# Mutating a minibinder against Survivin

A phenylalanine sits in a loop of Survivin, flanked by helical residues both greasy and polar. Its aromatic ring was part of the site addressed by a 73-residue helical minibinder. Every structure and outcome below is a computational prediction, and none was measured at the bench.

The Survivin target sequence: MGAEKEENIDTEAELEEFAMHFEANRLDSFKDWPFLEDCSCVPQKLAEAGFYHIPSEQEPDAVRCFMCLKELDGWEPDDDPMSEHKKHAPKCPFIKHWKPEEEYTVTDFIKSIAERQQARVKRIAETKIKEFKQQAEEVRKQMELLA

The starting binder: SELLKQLQKVLIFYVKNFPPKVFKRFIKVLKKNPDDEVQKEILKRVQKVAEKREKISKEEAKEEIKEIFEEFE

Modelled complex:
Amino acid sequence: MGAEKEENIDTEAELEEFAMHFEANRLDSFKDWPFLEDCSCVPQKLAEAGFYHIPSEQEPDAVRCFMCLKELDGWEPDDDPMSEHKKHAPKCPFIKHWKPEEEYTVTDFIKSIAERQQARVKRIAETKIKEFKQQAEEVRKQMELLA
Amino acid sequence: SELLKQLQKVLIFYVKNFPPKVFKRFIKVLKKNPDDEVQKEILKRVQKVAEKREKISKEEAKEEIKEIFEEFE
Repeated sequence: MGAEKEENIDTEAELEEFAMHFEANRLDSFKDWPFLEDCSCVPQKLAEAGFYHIPSEQEPDAVRCFMCLKELDGWEPDDDPMSEHKKHAPKCPFIKHWKPEEEYTVTDFIKSIAERQQARVKRIAETKIKEFKQQAEEVRKQMELLA
Repeated sequence: SELLKQLQKVLIFYVKNFPPKVFKRFIKVLKKNPDDEVQKEILKRVQKVAEKREKISKEEAKEEIKEIFEEFE
């Protein structure tokens, strides 16, 4: 009975990430963004570079790439979103082979969706490995305290 | 074709799982650059489904999309 609830916890996040496949949806995600005119890191440029807005109290300028899921924050007015994406995530399929969305064919979108799904599977696996290592480290620390 | 089967699956996924507004945006983007005339005609008909998306159920929209693809099998 409990296993069914765990799958539902990720459903809304998965659907949101799928919606962010489209530039207009990424642009719509930016709310209360602090850098407007006369800046390089404006919502339109962020959206073109594959980012959507994922603000929190601690990181109000946090963004995430729809494809590689890389998260960036600490933006400055003169930052170029495309350059920052290439710098911090050079293996991202989206930024590595970047072209304007209006140049995407149906085939390009189908391939992009498949690549996105592979990135999601990788993210889940990495999270589980990290959790396993943290659990193993906690057990090791407890054993040292008892010794 | 294999590409048409994949396109059908993606369209069914989007119509079932996303609000009508997102589905409409998806169709607009895809229509800009179809790979061939078959895809162009399919997407033209799917756009009509998208335009009435708020007026019909998810299941009705799904069935209309399946019927469209059946004409090209």

That phenylalanine is Survivin's F22. Each mutant was made from the best design so far, the incumbent, and compared with it. Mutations always refer to the binder, and both chains began with an F18.

## F13L+Y14R+L43V

On binder helix 1, F13 lay against target L15 and F18, while Y14 touched target F18 and F22 and hydrogen-bonded to the F18 backbone. Binder L43, in helix 3, grazed target V106. The mutant was a large predicted loss and could not be placed reliably on Survivin. Removing two aromatic rings and bringing a charge to a greasy patch was the likely cause.

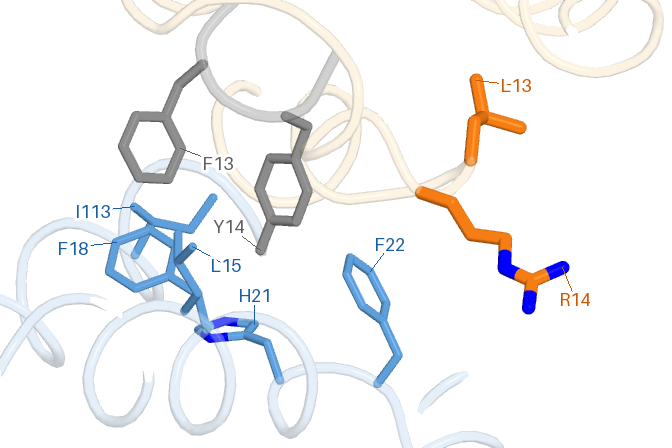
Y14R and F13L overlaid on the incumbent's pose near target L15, F18 and F22, with old side chains gray, new ones orange and target residues blue. Throughout, dashed lines are the polar contacts of just the one model drawn; the text follows the consensus of the predictions, so the two can differ.

## Q6I+D35Q

Binder Q6, in helix 1, rested on target I110, and the loop residue D35 hydrogen-bonded to both the side chain and backbone of target T107. The calculation strongly disfavored the pair, leaving no trustworthy arrangement to inspect. Glutamine may be too long to reproduce aspartate's hydrogen bonds, though Q6I could also be responsible.

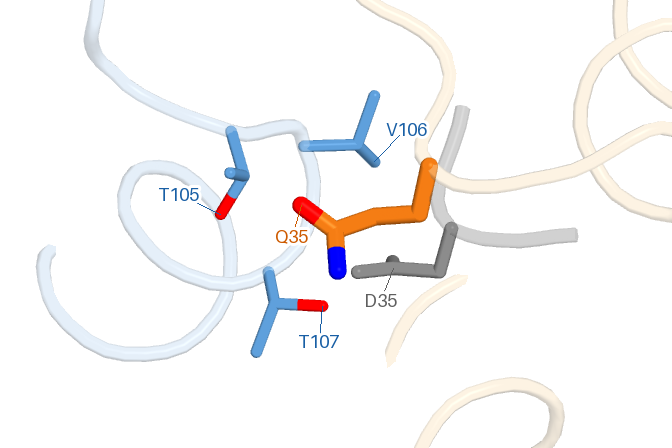
D35Q beside target T105, V106 and T107.

## F13N+Y14I

These mutations replaced the helix 1 rings that covered target L15, F18 and F22. They were expected to hurt. Binder N13 made no lasting contact, and I14 only brushed target F18, without the backbone hydrogen bond. Contacts shifted elsewhere too, suggesting that the rings helped set how the binder sat.

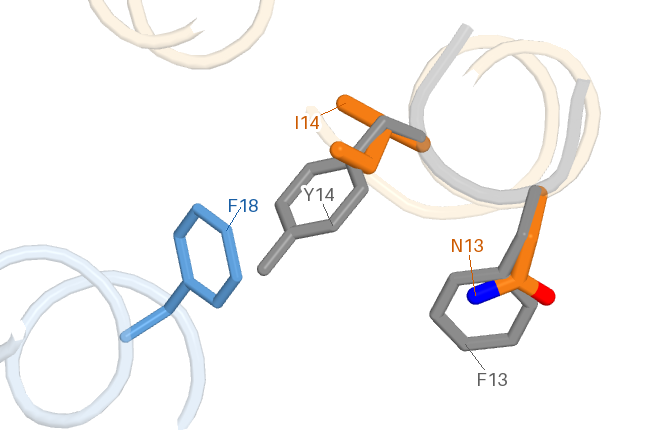
Y14I and F13N near target F18, with the old binder overlaid on the new pose.

## L3I+V10L

In helix 1, L3 leaned on target T107 and I110, and V10 on target I110 and I113. The result was a predicted gain, and this mutant became the incumbent. Binder I3 only skimmed its old partners, while L10 settled against target I113. Leucine may fill that hydrophobic space better, but the contacts alone do not explain the gain.

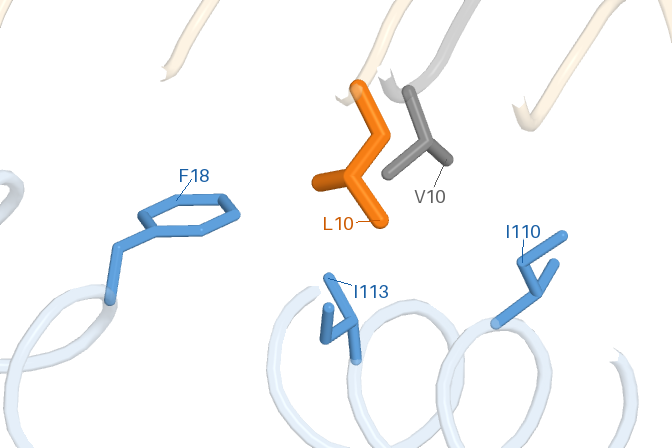
V10L among target F18, I110 and I113.

## F13L+V29L

Binder F13 covered target L15 and F18, and V29, in helix 2, nestled among target F22, E101 and F109. Changing both to leucine brought a large predicted loss. L13 lost steady contact with Survivin, and L29 kept only target F22. The binder's Y14 hydrogen bond and its R25 salt bridge to target D28 also vanished, so a poor local fit may have disturbed the wider interface.

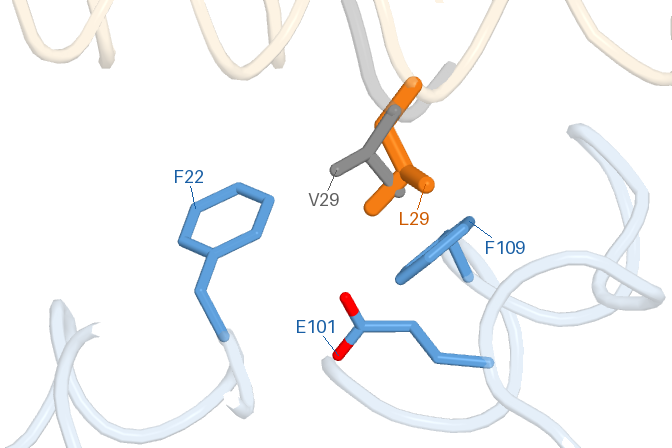
V29L with target F22, E101 and F109.

## F26M+Q47E

Binder F26, in helix 2, met target F22, whereas Q47, in helix 3, had no regular partner on Survivin. The calculation favored this mutant, and both mutations were carried forward. M26 still met target F22, and E47 remained out of contact. Flexible methionine may fit around the target's ring more easily than phenylalanine, although neither mutation was tested alone.

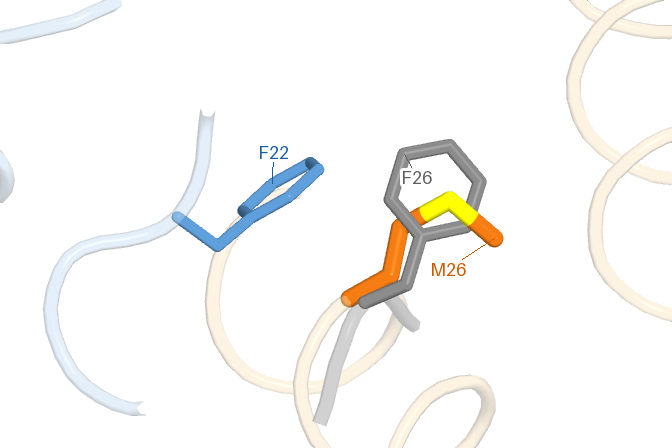
F26M next to target F22.

## K21Q+R25T+D35N

In helix 2, K21 and R25 both formed salt bridges with target D28, and R25 also touched target A24 and hydrogen-bonded to target N25. Binder D35 was now bonded to target T105 as well as T107. The combination was a predicted loss. N35 preserved the hydrogen bonds, but Q21 disengaged and T25 made only glancing contacts. Leaving the target's aspartate without either positive partner was the likeliest cost.

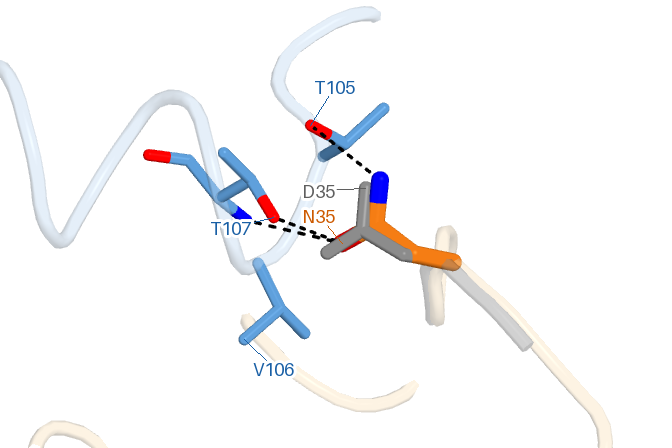
D35N alongside target T105, V106 and T107.

## F18I+R25L+L30N

The binder's F18, in a loop, touched target L15, F18 and A19. In helix 2, R25 engaged target A24, N25 and D28, and L30 lay on target V106 and F109. Replacing all three was expected to hurt badly. No dependable complex emerged, plausibly because the chemistry was mismatched twice: leucine faced a polar patch and asparagine a greasy one.

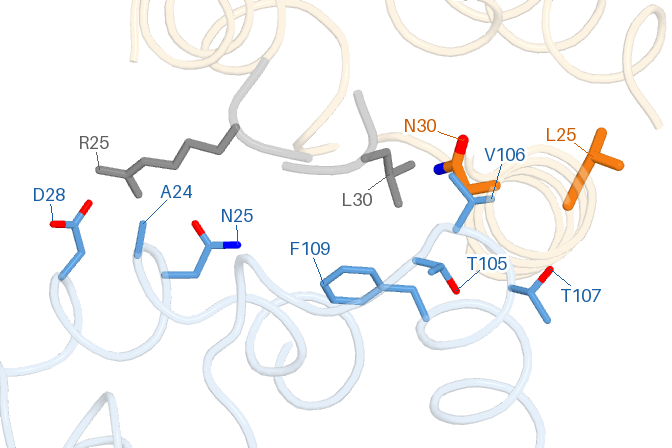
L30N and R25L overlaid on the incumbent's pose near target A24, N25, D28, V106 and F109.

## F18M+K21I+K62E

Binder F18 sat against target L15, F18 and A19, K21 paired with target D28, and K62, in helix 4, made no sustained contact. A predicted gain made this mutant the new incumbent. M18 kept the same partners, while I21 and E62 had no steady ones. The salt bridge from position 21 was apparently dispensable with R25 present, but the contacts offer no clear reason for the improvement.

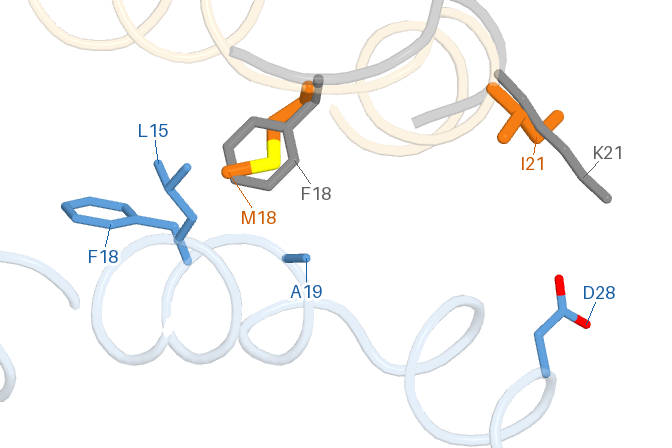
F18M and K21I with target L15, F18, A19 and D28.

## Y14I+V22N

Binder Y14 spanned target F18 and F22, and V22, in helix 2, touched target A19 and N25. This pair was disfavored by the calculation. I14 still reached target F18 but lost F22 and the backbone hydrogen bond. Binder N22 gained a hydrogen bond to target N25, which apparently could not make up for the lost interactions.

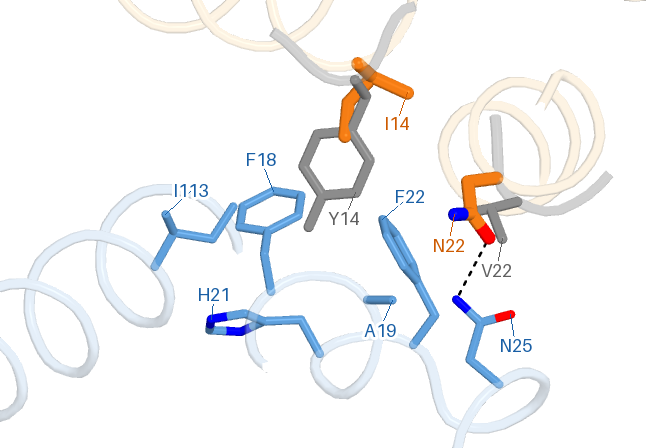
Y14I and V22N near target F18, A19, F22 and N25.

## Y14L+M26F+V29I

All three original residues converged on target F22, with Y14 also reaching target F18 and V29 reaching target E101 and F109. The predicted loss was large. L14 kept only target F18, without the hydrogen bond, and I29 kept only target F22, although the restored F26 touched both rings. Every replacement was hydrophobic, which suggests that shape and hydrogen bonding mattered beyond greasiness.

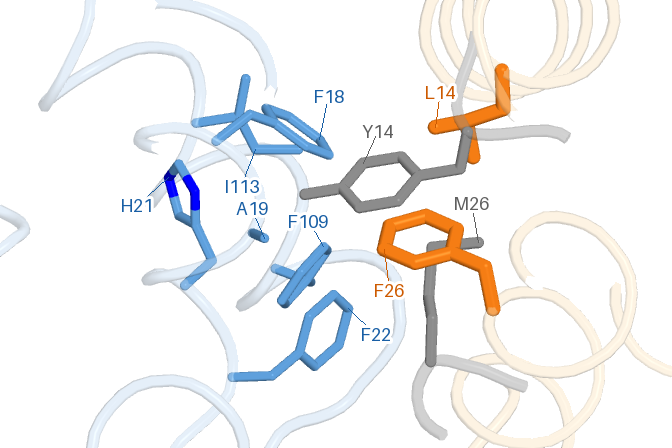
Y14L and M26F among target F18, F22, F109 and I113.

## Q6I+V22S

Binder Q6 contacted target I110, and V22 rested on target A19 and N25. Together the mutations were strongly disfavored. I6 maintained its contact, but S22 scarcely reached target A19. Binder Y14 lost its hydrogen bond and its contact with target F22, and M18 left target L15. Serine may be too small to support this region, though Q6I had also appeared in an earlier large loss.

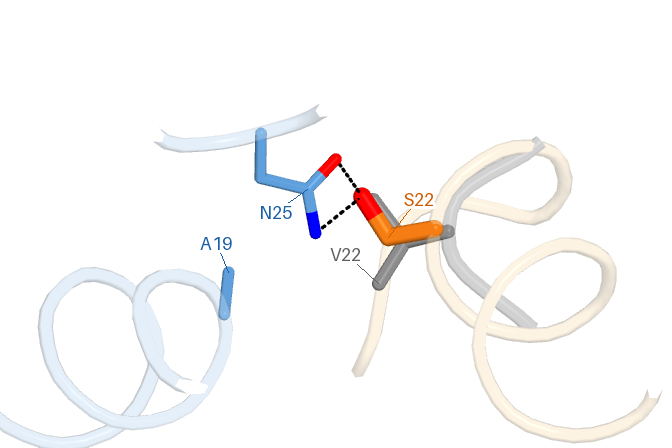
V22S beside target A19 and N25.

## L10W+L30V+L43E

Three binder leucines changed here: L10 touched target I113, L30 touched target V106 and F109, and L43 just reached target V106. The calculation returned a large loss, with no reliable binding geometry. Tryptophan may have crowded the interface, valine may have left a gap, or glutamate may have put a charge in nonpolar surroundings.

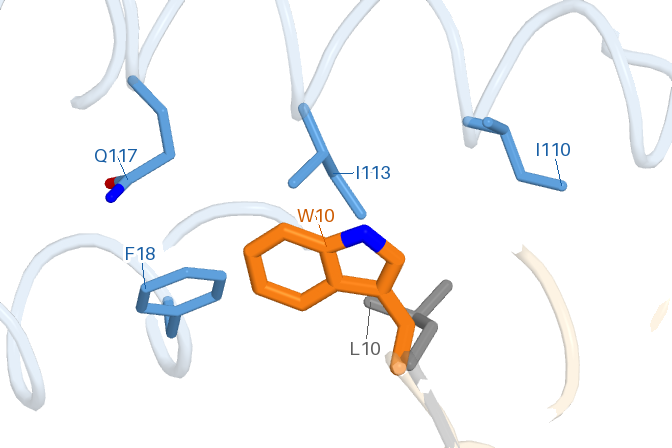
L10W overlaid on the incumbent's pose near target F18, I110, I113 and Q117.

## L10R+N33K

Binder L10 lay against target I113, while the loop residue N33 hydrogen-bonded to the target backbone at E102, Y104 and V106. The two positive replacements were expected to hurt substantially. R10 still touched target I113, and K33 kept the backbone-to-backbone bond with target V106 but traded the others for one to the target's E101 backbone. Binder F13 lost its packing and Y14 its hydrogen bond, perhaps because arginine unsettled the hydrophobic face of helix 1.

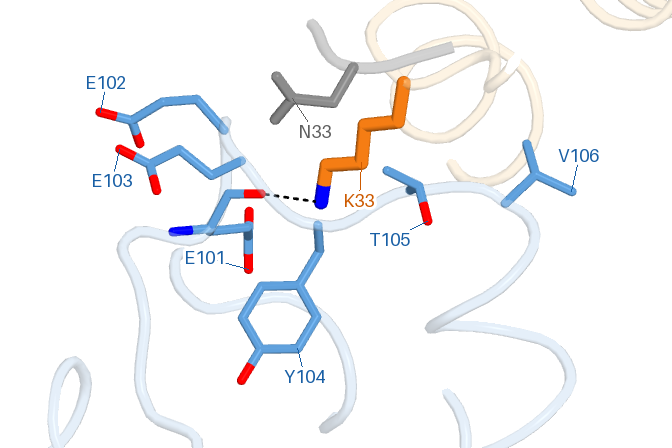
N33K along target residues E101 through V106.

## I3L+L10V+M18F

This mutant restored three starting residues. Binder I3 had been brushing target T107 and I110, L10 touching target I113, and M18 covering target L15, F18 and A19. The reversal produced a large predicted loss. L3 met target I110, V10 switched to target F109, and binder F18 kept methionine's partners, while D35 lost its bond to target T105. The result supported the three earlier substitutions as a group, without singling one out.

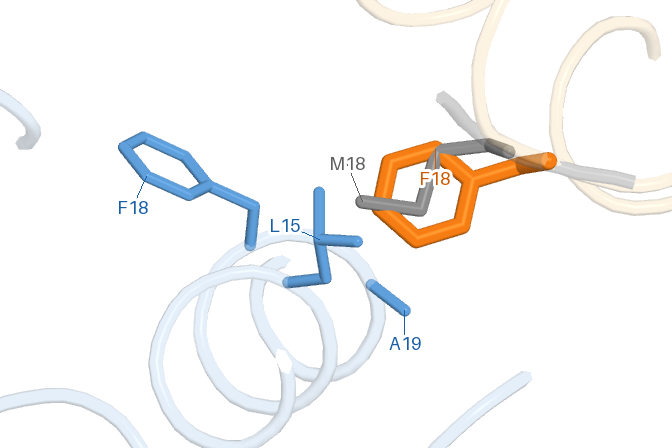
M18F against target L15, F18 and A19.

## I3M+V29D

Binder I3 lightly touched target T107 and I110, and V29 sat among target F22, E101 and F109. The calculation heavily disfavored this mutant. M3 rested on target T107, D29 retained only target F22, and Y14 again lost its hydrogen bond. Aspartate was probably a poor match for two aromatic rings and a like-charged glutamate.

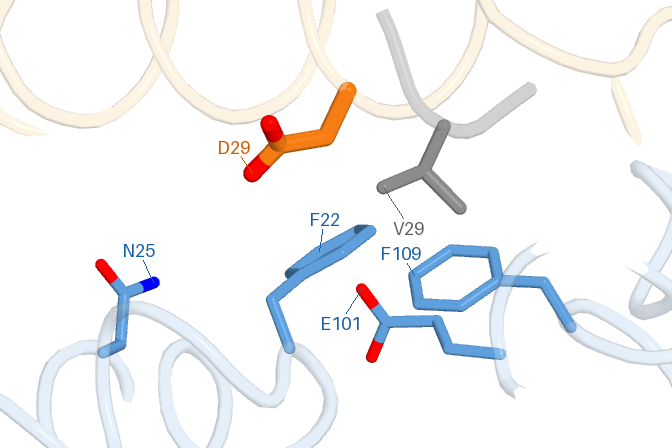
V29D near target F22, N25, E101 and F109.

## The final incumbent

The best design carried L3I+V10L+F18M+K21I+F26M+Q47E+K62E. It was a large predicted gain over the start, with a confidently modelled interface.

Its sequence: SEILKQLQKLLIFYVKNMPPIVFKRMIKVLKKNPDDEVQKEILKRVEKVAEKREKISKEEAEEEIKEIFEEFE

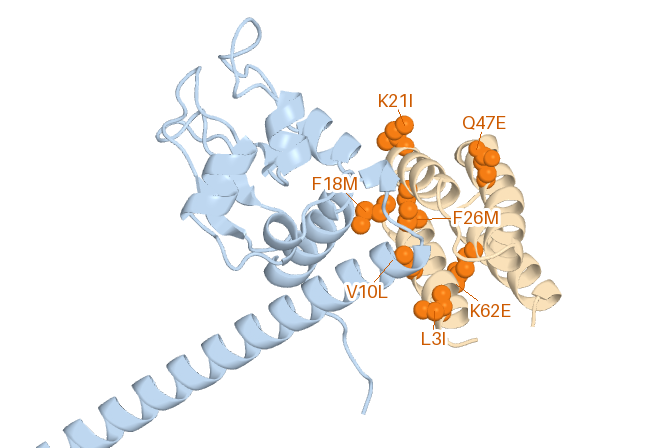
The whole final complex, with Survivin pale blue, the binder pale orange and side chains that differ from the start as orange spheres.

## What Survivin wants from a binder

The predictions favored a closely fitted hydrophobic face with polar anchors on either side. Because mutations always came in groups, the preferences at single positions are inferences.

Over target L15, F18 and F22, the favored binder kept aromatic F13 and Y14, with flexible methionines at 18 and 26 and valine at 22. Every mutant that replaced Y14, or lost its hydrogen bond to the target backbone, was disfavored. Binder leucines at 7, 10 and 30 covered target V106, F109 and I113, and Q6 rested on target I110. Position 29 suited a compact valine, since leucine, isoleucine and aspartate each lost touch with target E101 and F109.

The favored polar anchors were binder R25, facing target N25 and D28, and the short loop side chains N33 and D35, hydrogen-bonding along the target from E102 to T107. The predictions argued against shortening that arginine, lengthening those loop residues, removing the helix 1 rings, or placing charged or polar side chains at binder positions 10, 22, 29 and 30.